# Designing a minibinder against a Methylacidimicrobium thioesterase

The target was 4-hydroxybenzoyl-CoA thioesterase from Methylacidimicrobium. The site lay mainly along one of its β-strands, with a helix and a loop close by. All structures and binding effects described here were computed, and none was measured.

Target sequence: MIDLPPEPRIRTRVKVFYFDTDAAGVVHNVAYLRLVEVGRSELAEKLGWSLAEMGKSGIVPVLARTEIDYRKPARLGEALLIESSLTRLERVRFVIETSIRKEDEYETLVYCRQTLVTIRISDGRPQAVPESWVRAYPHLRAVRNDSKTKSDS

Starting binder, 65 residues: GEKERFLVIVTIVTVKGNRQEIDNFPFFLDSDELRDFLRNLPAFAARYEDPDTSVFVNIFKLSSR

This is the structural model for those sequences.
Amino acid sequence: MIDLPPEPRIRTRVKVFYFDTDAAGVVHNVAYLRLVEVGRSELAEKLGWSLAEMGKSGIVPVLARTEIDYRKPARLGEALLIESSLTRLERVRFVIETSIRKEDEYETLVYCRQTLVTIRISDGRPQAVPESWVRAYPHLRAVRNDSKTKSDS
Amino acid sequence: GEKERFLVIVTIVTVKGNRQEIDNFPFFLDSDELRDFLRNLPAFAARYEDPDTSVFVNIFKLSSR
Repeated sequence: MIDLPPEPRIRTRVKVFYFDTDAAGVVHNVAYLRLVEVGRSELAEKLGWSLAEMGKSGIVPVLARTEIDYRKPARLGEALLIESSLTRLERVRFVIETSIRKEDEYETLVYCRQTLVTIRISDGRPQAVPESWVRAYPHLRAVRNDSKTKSDS
Repeated sequence: GEKERFLVIVTIVTVKGNRQEIDNFPFFLDSDELRDFLRNLPAFAARYEDPDTSVFVNIFKLSSR
């Protein structure tokens, strides 16, 4: 069994290449979505949910929602640092937050939050998020507000 | 159903200023359901009148094995 890391986070270093940019050497917004996916894929592998595991189980995460803020541009030739984190666990959904910055700077250029649903590919029915994640990161379960609401079903 | 299976993903993209939102809705359909989906598609797309919003539909034929 894979021992899960104490923090469900990964940092990925990438360099901006010509094919990621427009004619002015500015990174396309769509290229950032590719970079977000790179970071998310590396995180999933670190957390024990590789493409091979998806193929075996027939259970896959599917993007339900992406919210992305393009705050400042990156340019051709720059080195970027992608930080991808699992930040929320629900019964059949989880949230990955990604920030992208220039490697030597603290300012976030792009922020992205993605909600994924765990689905059985054969019939599209939602499935539970990995139990290993729930055990390793119980603090990521949604915190109920102070008002009492029965959340167990 | 009775023959082939399809995954249909409806994607709604909204772009306002520096923010982009993308919503994906998957549907697992058989051939009859896909036909009905396609018949109703123009009415469905007409619900998204906002010029900042685009609707995309991707259809993947699934292996029967």

In the starting model, the binder's second strand paired with the target strand running from Val62 to Tyr70. Binder Asn18, Gln20, Ile22 and Asn24 made backbone hydrogen bonds with target Tyr70, Ile68, Thr66 and Ala64, respectively. Between them, binder Arg19 formed salt bridges with target Glu67 and Asp69, while binder Glu21 and Asp23 paired with target Arg65. Farther along, binder Phe28 rested against target Ile119, Asp123 and Gly124.

Each variant carried substitutions in the binder and was compared with the template, meaning the best design up to that point.

## 1. N24A/P26V

N24A/P26V was a far poorer predicted binder than the starting design. Binder Asn24 had hydrogen-bonded to the backbone of target Leu63 as well as pairing with Ala64, while Pro26 had no consistent contact. The variant could not be placed reliably on the target. Alanine has no polar side chain to offer Leu63, which may have mattered, though the valine could also have contributed.

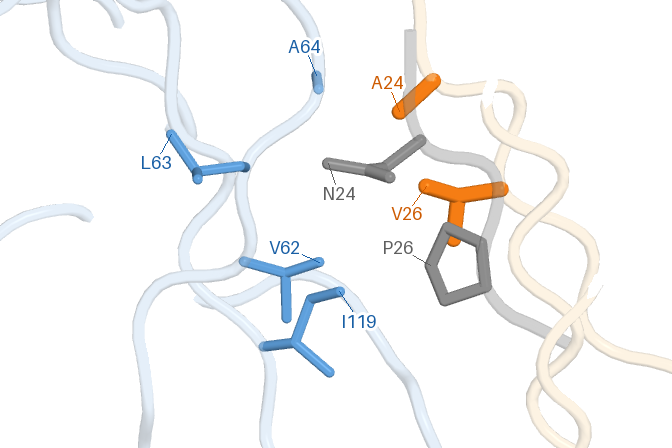
N24A/P26V near target Val62, Leu63, Ala64 and Ile119, with old side chains in gray, new ones in orange and target residues in blue. These views use one predicted model apiece and draw its polar contacts as dashes; a bond that most other predictions lack is treated as absent in the text.

## 2. E21W/I22P

For E21W/I22P, the predicted effect was strongly negative. Binder Glu21 had formed a salt bridge with target Arg65, and Ile22 had lain against target Leu33 and Thr66 while pairing with the Thr66 backbone. No dependable bound arrangement emerged for the variant. Tryptophan removes the charge, and proline lacks the backbone NH used in strand pairing, so either could have been responsible.

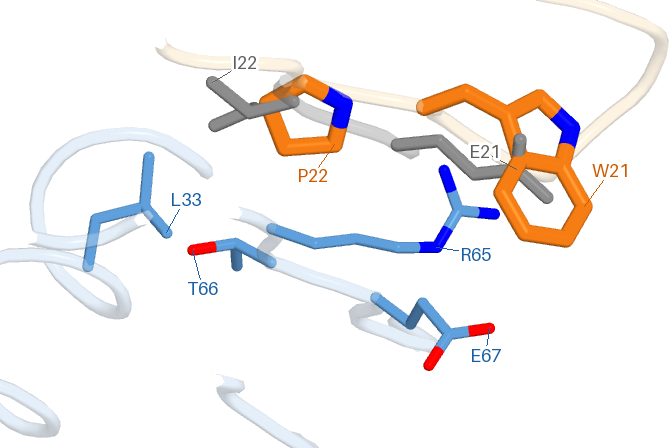
E21W/I22P laid onto the earlier design's pose, with target Leu33, Arg65, Thr66 and Glu67.

## 3. L7V/T14K

L7V/T14K was a better predicted binder and became the template. Both positions sit in the binder's first strand, and neither made lasting contact with the target before or after. Valine suits β-strands and lysine adds a positive charge, so an indirect effect is possible, but the contacts did not explain the gain or assign it to either substitution.

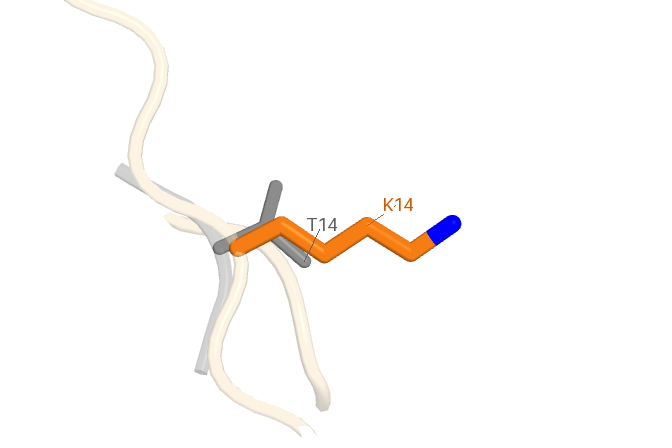
The T14K substitution, with no target residue close enough to be drawn.

## 4. N24W

The predicted effect of N24W was negative. Binder Trp24 kept the backbone pairing with target Ala64 and lay against Leu63 and Ala64, but the hydrogen bond from Asn24 to the Leu63 backbone was gone. This suggests that a small polar side chain was worth more here than a large contact surface.

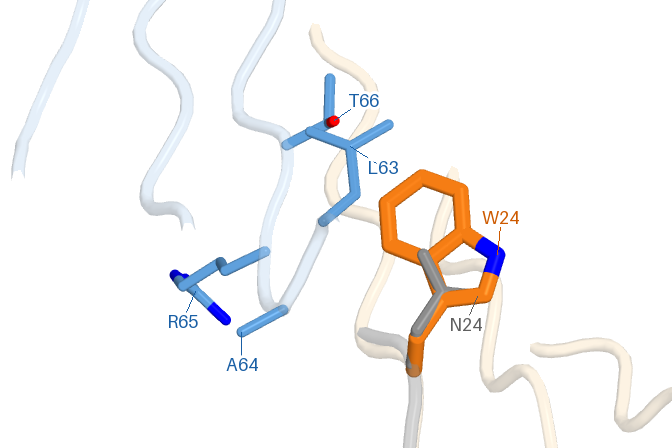
N24W beside target Leu63, Ala64, Arg65 and Thr66.

## 5. Q20W/I22E

Q20W/I22E made a much poorer predicted binder. Besides their backbone pairing, binder Gln20 had touched target Ile68 and hydrogen-bonded to Tyr70, and Ile22 had nestled against target Thr66. The variant's position on the target was too uncertain to describe new contacts. A bulky ring at 20 or a charge replacing the hydrophobic side chain at 22 might each have disturbed the paired strands.

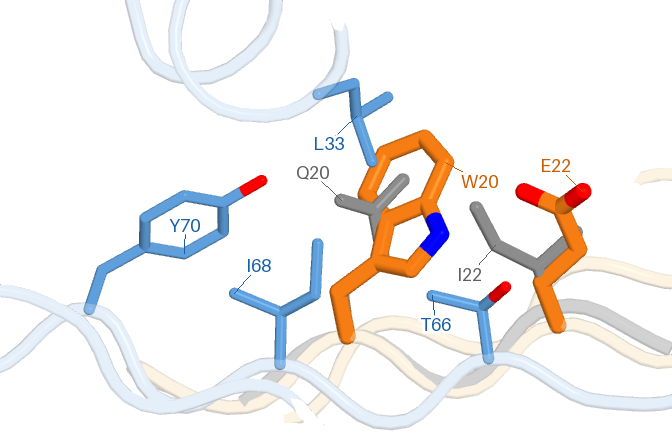
Q20W/I22E with target Leu33, Thr66, Ile68 and Tyr70.

## 6. P26Y

P26Y produced a better predicted binder and was carried forward, joining L7V/T14K in the template. Where binder Pro26 had made no regular contact, tyrosine settled against target Val62 and Leu63 and hydrogen-bonded to the Leu63 backbone. The gain probably came from extending the interface over these hydrophobic residues with a residue that could also make a polar contact.

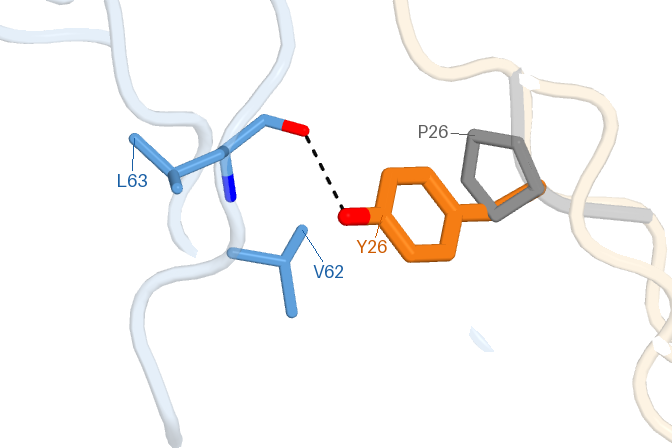
P26Y next to target Val62 and Leu63.

## 7. D50G/R65Q

With D50G/R65Q, the predicted effect was neutral, and the template stayed as it was. Binder Asp50 lies in a loop, and binder Arg65 is the last residue of its chain, distinct from the target's Arg65. Neither position engaged the target, before or after losing its charge.

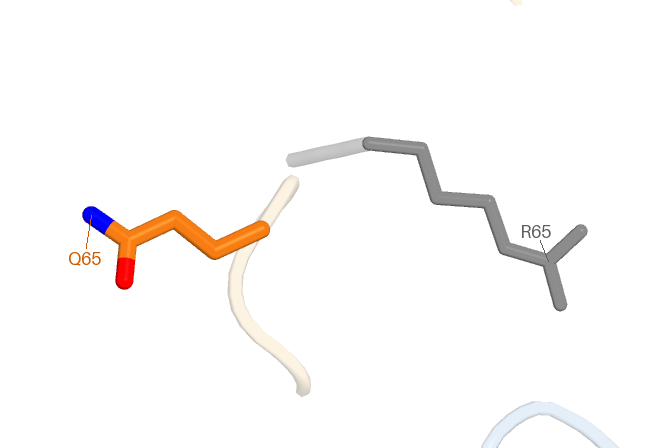
R65Q with the old binder laid onto the new pose and no target residue near enough to draw.

## 8. R65Q

R65Q alone left predicted binding about the same. Like the arginine, the glutamine at the binder's tail had no persistent target contact, so this positive charge appeared dispensable.

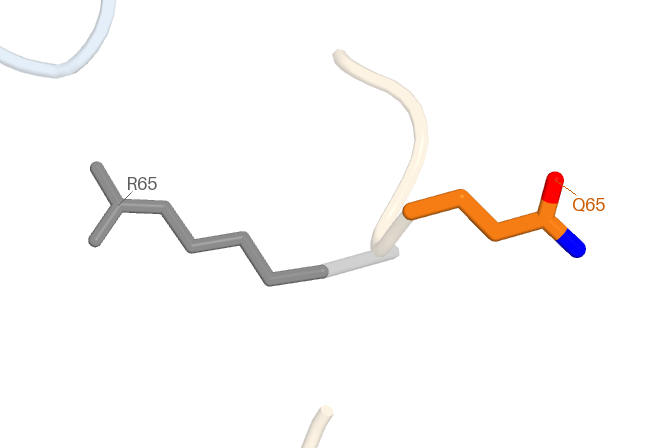
R65Q, with the old binder superimposed on the new pose and no target residue in drawing range.

## 9. Y26K/R65L

Y26K/R65L was a far poorer predicted binder. Binder Lys26 only grazed target Val62 and Leu63, without the tyrosine's close fit or its hydrogen bond. Binder Asn24 also lost its bond to the Leu63 backbone. Binder position 65 remained out of contact and had tolerated glutamine, so a charged, flexible side chain on the hydrophobic patch is the likelier cause, although Y26K was not tried alone.

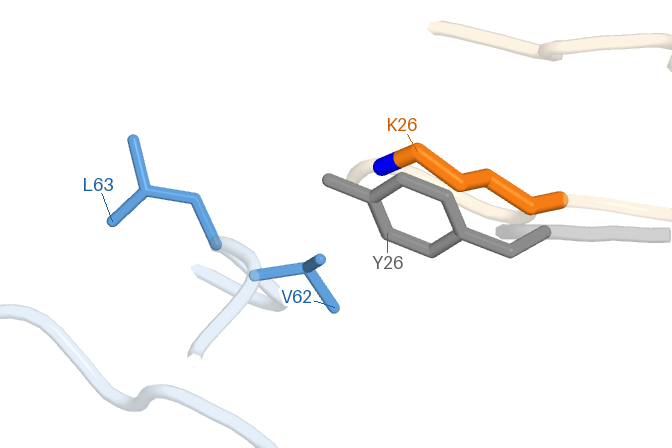
Y26K beside target Val62 and Leu63.

## 10. V55I

V55I had no clear predicted effect. Position 55 is in the binder's third strand, where neither valine nor the slightly larger isoleucine made sustained contact with the target.

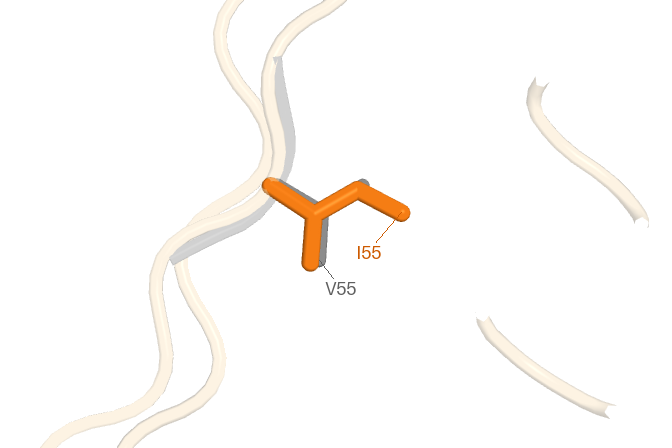
V55I, with no target residue close enough to appear.

## 11. R35K

R35K was neither a better nor a poorer predicted binder. The substitution kept a positive charge in the binder's helix, and neither side chain took part in the interface.

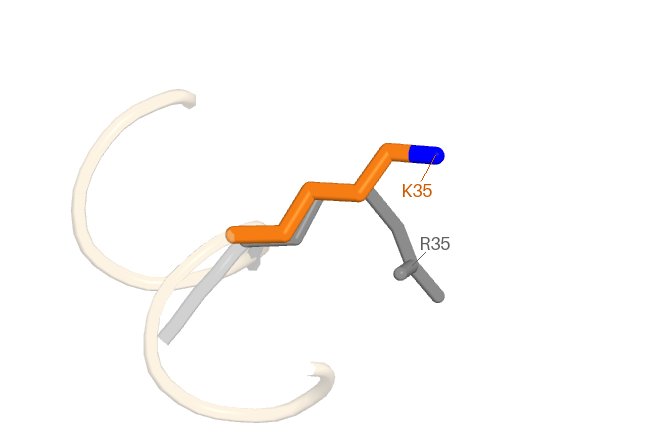
R35K, with no target residue near enough to be shown.

## 12. N18Q

The predicted effect of N18Q was negligible. In the loop leading into the binder's second strand, glutamine made the same backbone hydrogen bond with target Tyr70 as asparagine had. Because this is a main-chain contact, a slightly longer side chain presumably mattered little.

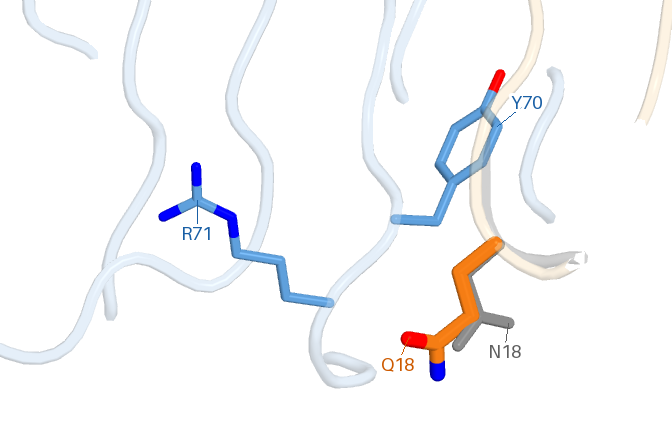
N18Q near target Tyr70 and Arg71.

## 13. S31G/D52G

S31G/D52G roughly matched the template as a predicted binder. Ser31 in the binder's helix and Asp52 in one of its loops had no stable target contacts, and neither did the glycines. Any added flexibility brought no evident benefit or cost.

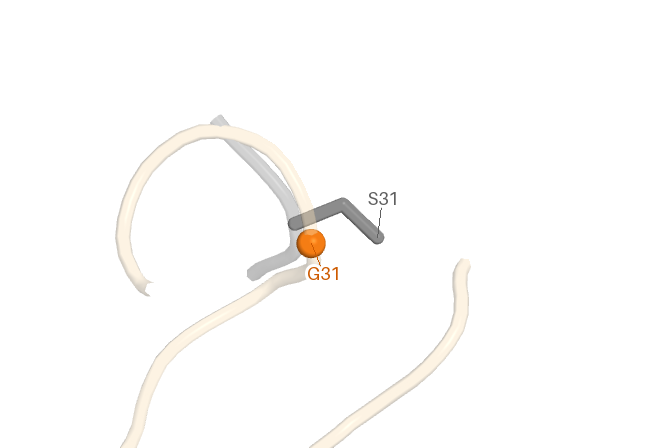
S31G, with no target residue within drawing distance.

## 14. E21D

For E21D, the predicted effect was about neutral. Binder Asp21 kept the salt bridge with target Arg65 and now also lay against it, while remaining near the like charge of target Glu67. Binder Arg19 gained close contact with Glu67. Either acid seemed able to serve here, and the added contacts did not earn the variant a place as template.

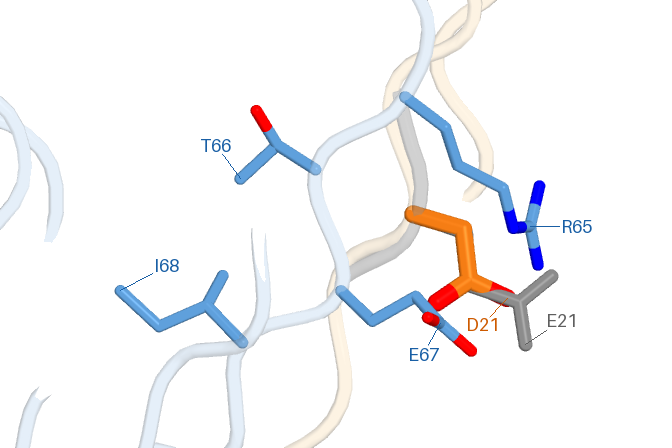
E21D with target Arg65, Thr66, Glu67 and Ile68.

## 15. Q20Y/R65H

Q20Y/R65H was a poorer predicted binder. Binder Tyr20 retained the backbone pairing with target Ile68 and the close contact with Ile68 and Tyr70, but lacked the glutamine's hydrogen bond to Tyr70. Binder His65 stayed clear of the target, as the arginine had. The missing hydrogen bond is a plausible cause, though the two substitutions were not separated.

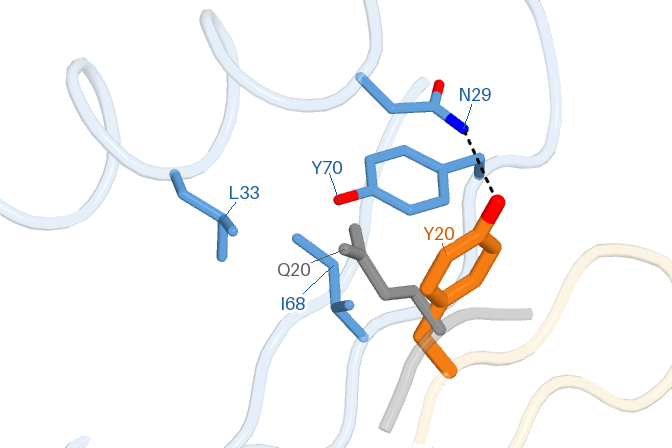
Q20Y among target Asn29, Leu33, Ile68 and Tyr70.

## 16. Q20E

Q20E left predicted binding essentially unchanged. Binder Glu20 no longer rested against target Tyr70 but still hydrogen-bonded to it, and it kept both its backbone pairing and its side-chain contact with Ile68. Set beside the tryptophan and tyrosine variants, this suggests that a glutamine-sized side chain able to hydrogen-bond to Tyr70 suited the position, with or without a negative charge.

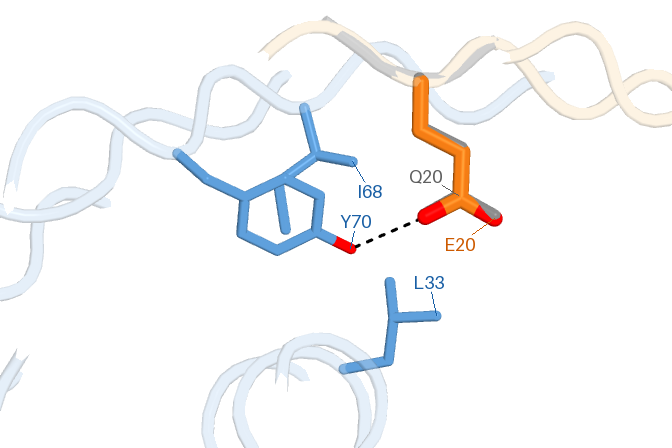
Q20E beside target Leu33, Ile68 and Tyr70.

## The resulting design

The best design overall was variant 6, carrying L7V/T14K/P26Y.

Final sequence: GEKERFVVIVTIVKVKGNRQEIDNFYFFLDSDELRDFLRNLPAFAARYEDPDTSVFVNIFKLSSR

It was a far better predicted binder than the starting design, and its interface was modelled with confidence. The original strand pairing remained, now extended by Tyr26. Binder Arg5 also hydrogen-bonded to the backbone of target Ser122, and binder Phe28 touched Ser122 along with Ile119, Asp123 and Gly124.

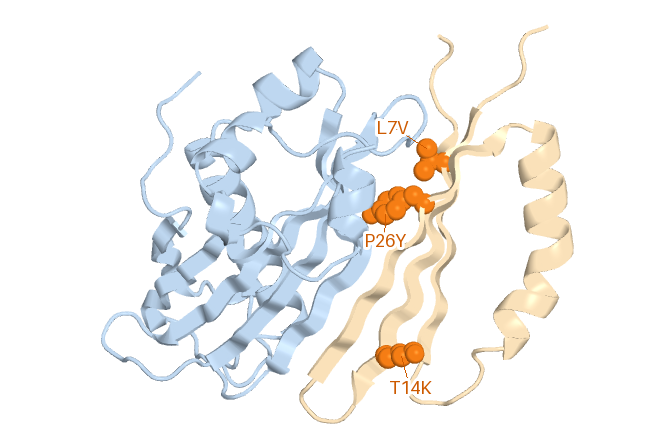
The final complex, with the target in pale blue, the binder in pale orange and side chains that differ from the start as orange spheres.

## What this target wants from a binder

The predictions favored a binder strand that pairs with the target from Ala64 to Tyr70, through the backbone of binder positions 18, 20, 22 and 24. Position 18 accepted asparagine or glutamine. Position 20 did best with glutamine or glutamate hydrogen-bonding to target Tyr70, and position 24 with asparagine reaching the Leu63 backbone. The hydrophobic Ile22 against target Thr66 was present in every favored design.

The favored designs also matched the target's charges, with binder Arg19 facing Glu67 and Asp69, and acids at 21 and 23 facing target Arg65. Beyond these, tyrosine at 26 covered target Val62 and Leu63, the clearest gain traceable to one substitution, and Phe28 covered Ile119 and the nearby loop. Arg19, Asp23 and Phe28 were never varied, so their value is inferred from contacts alone.

The predictions disfavored tryptophan at 24. They also disfavored variants with aromatic rings at 20, tryptophan at 21, proline or glutamate at 22, alanine at 24, or valine or lysine at 26, though each of these came with a second substitution. Away from the interface, most changes made little difference, apart from the unexplained predicted gain from L7V/T14K.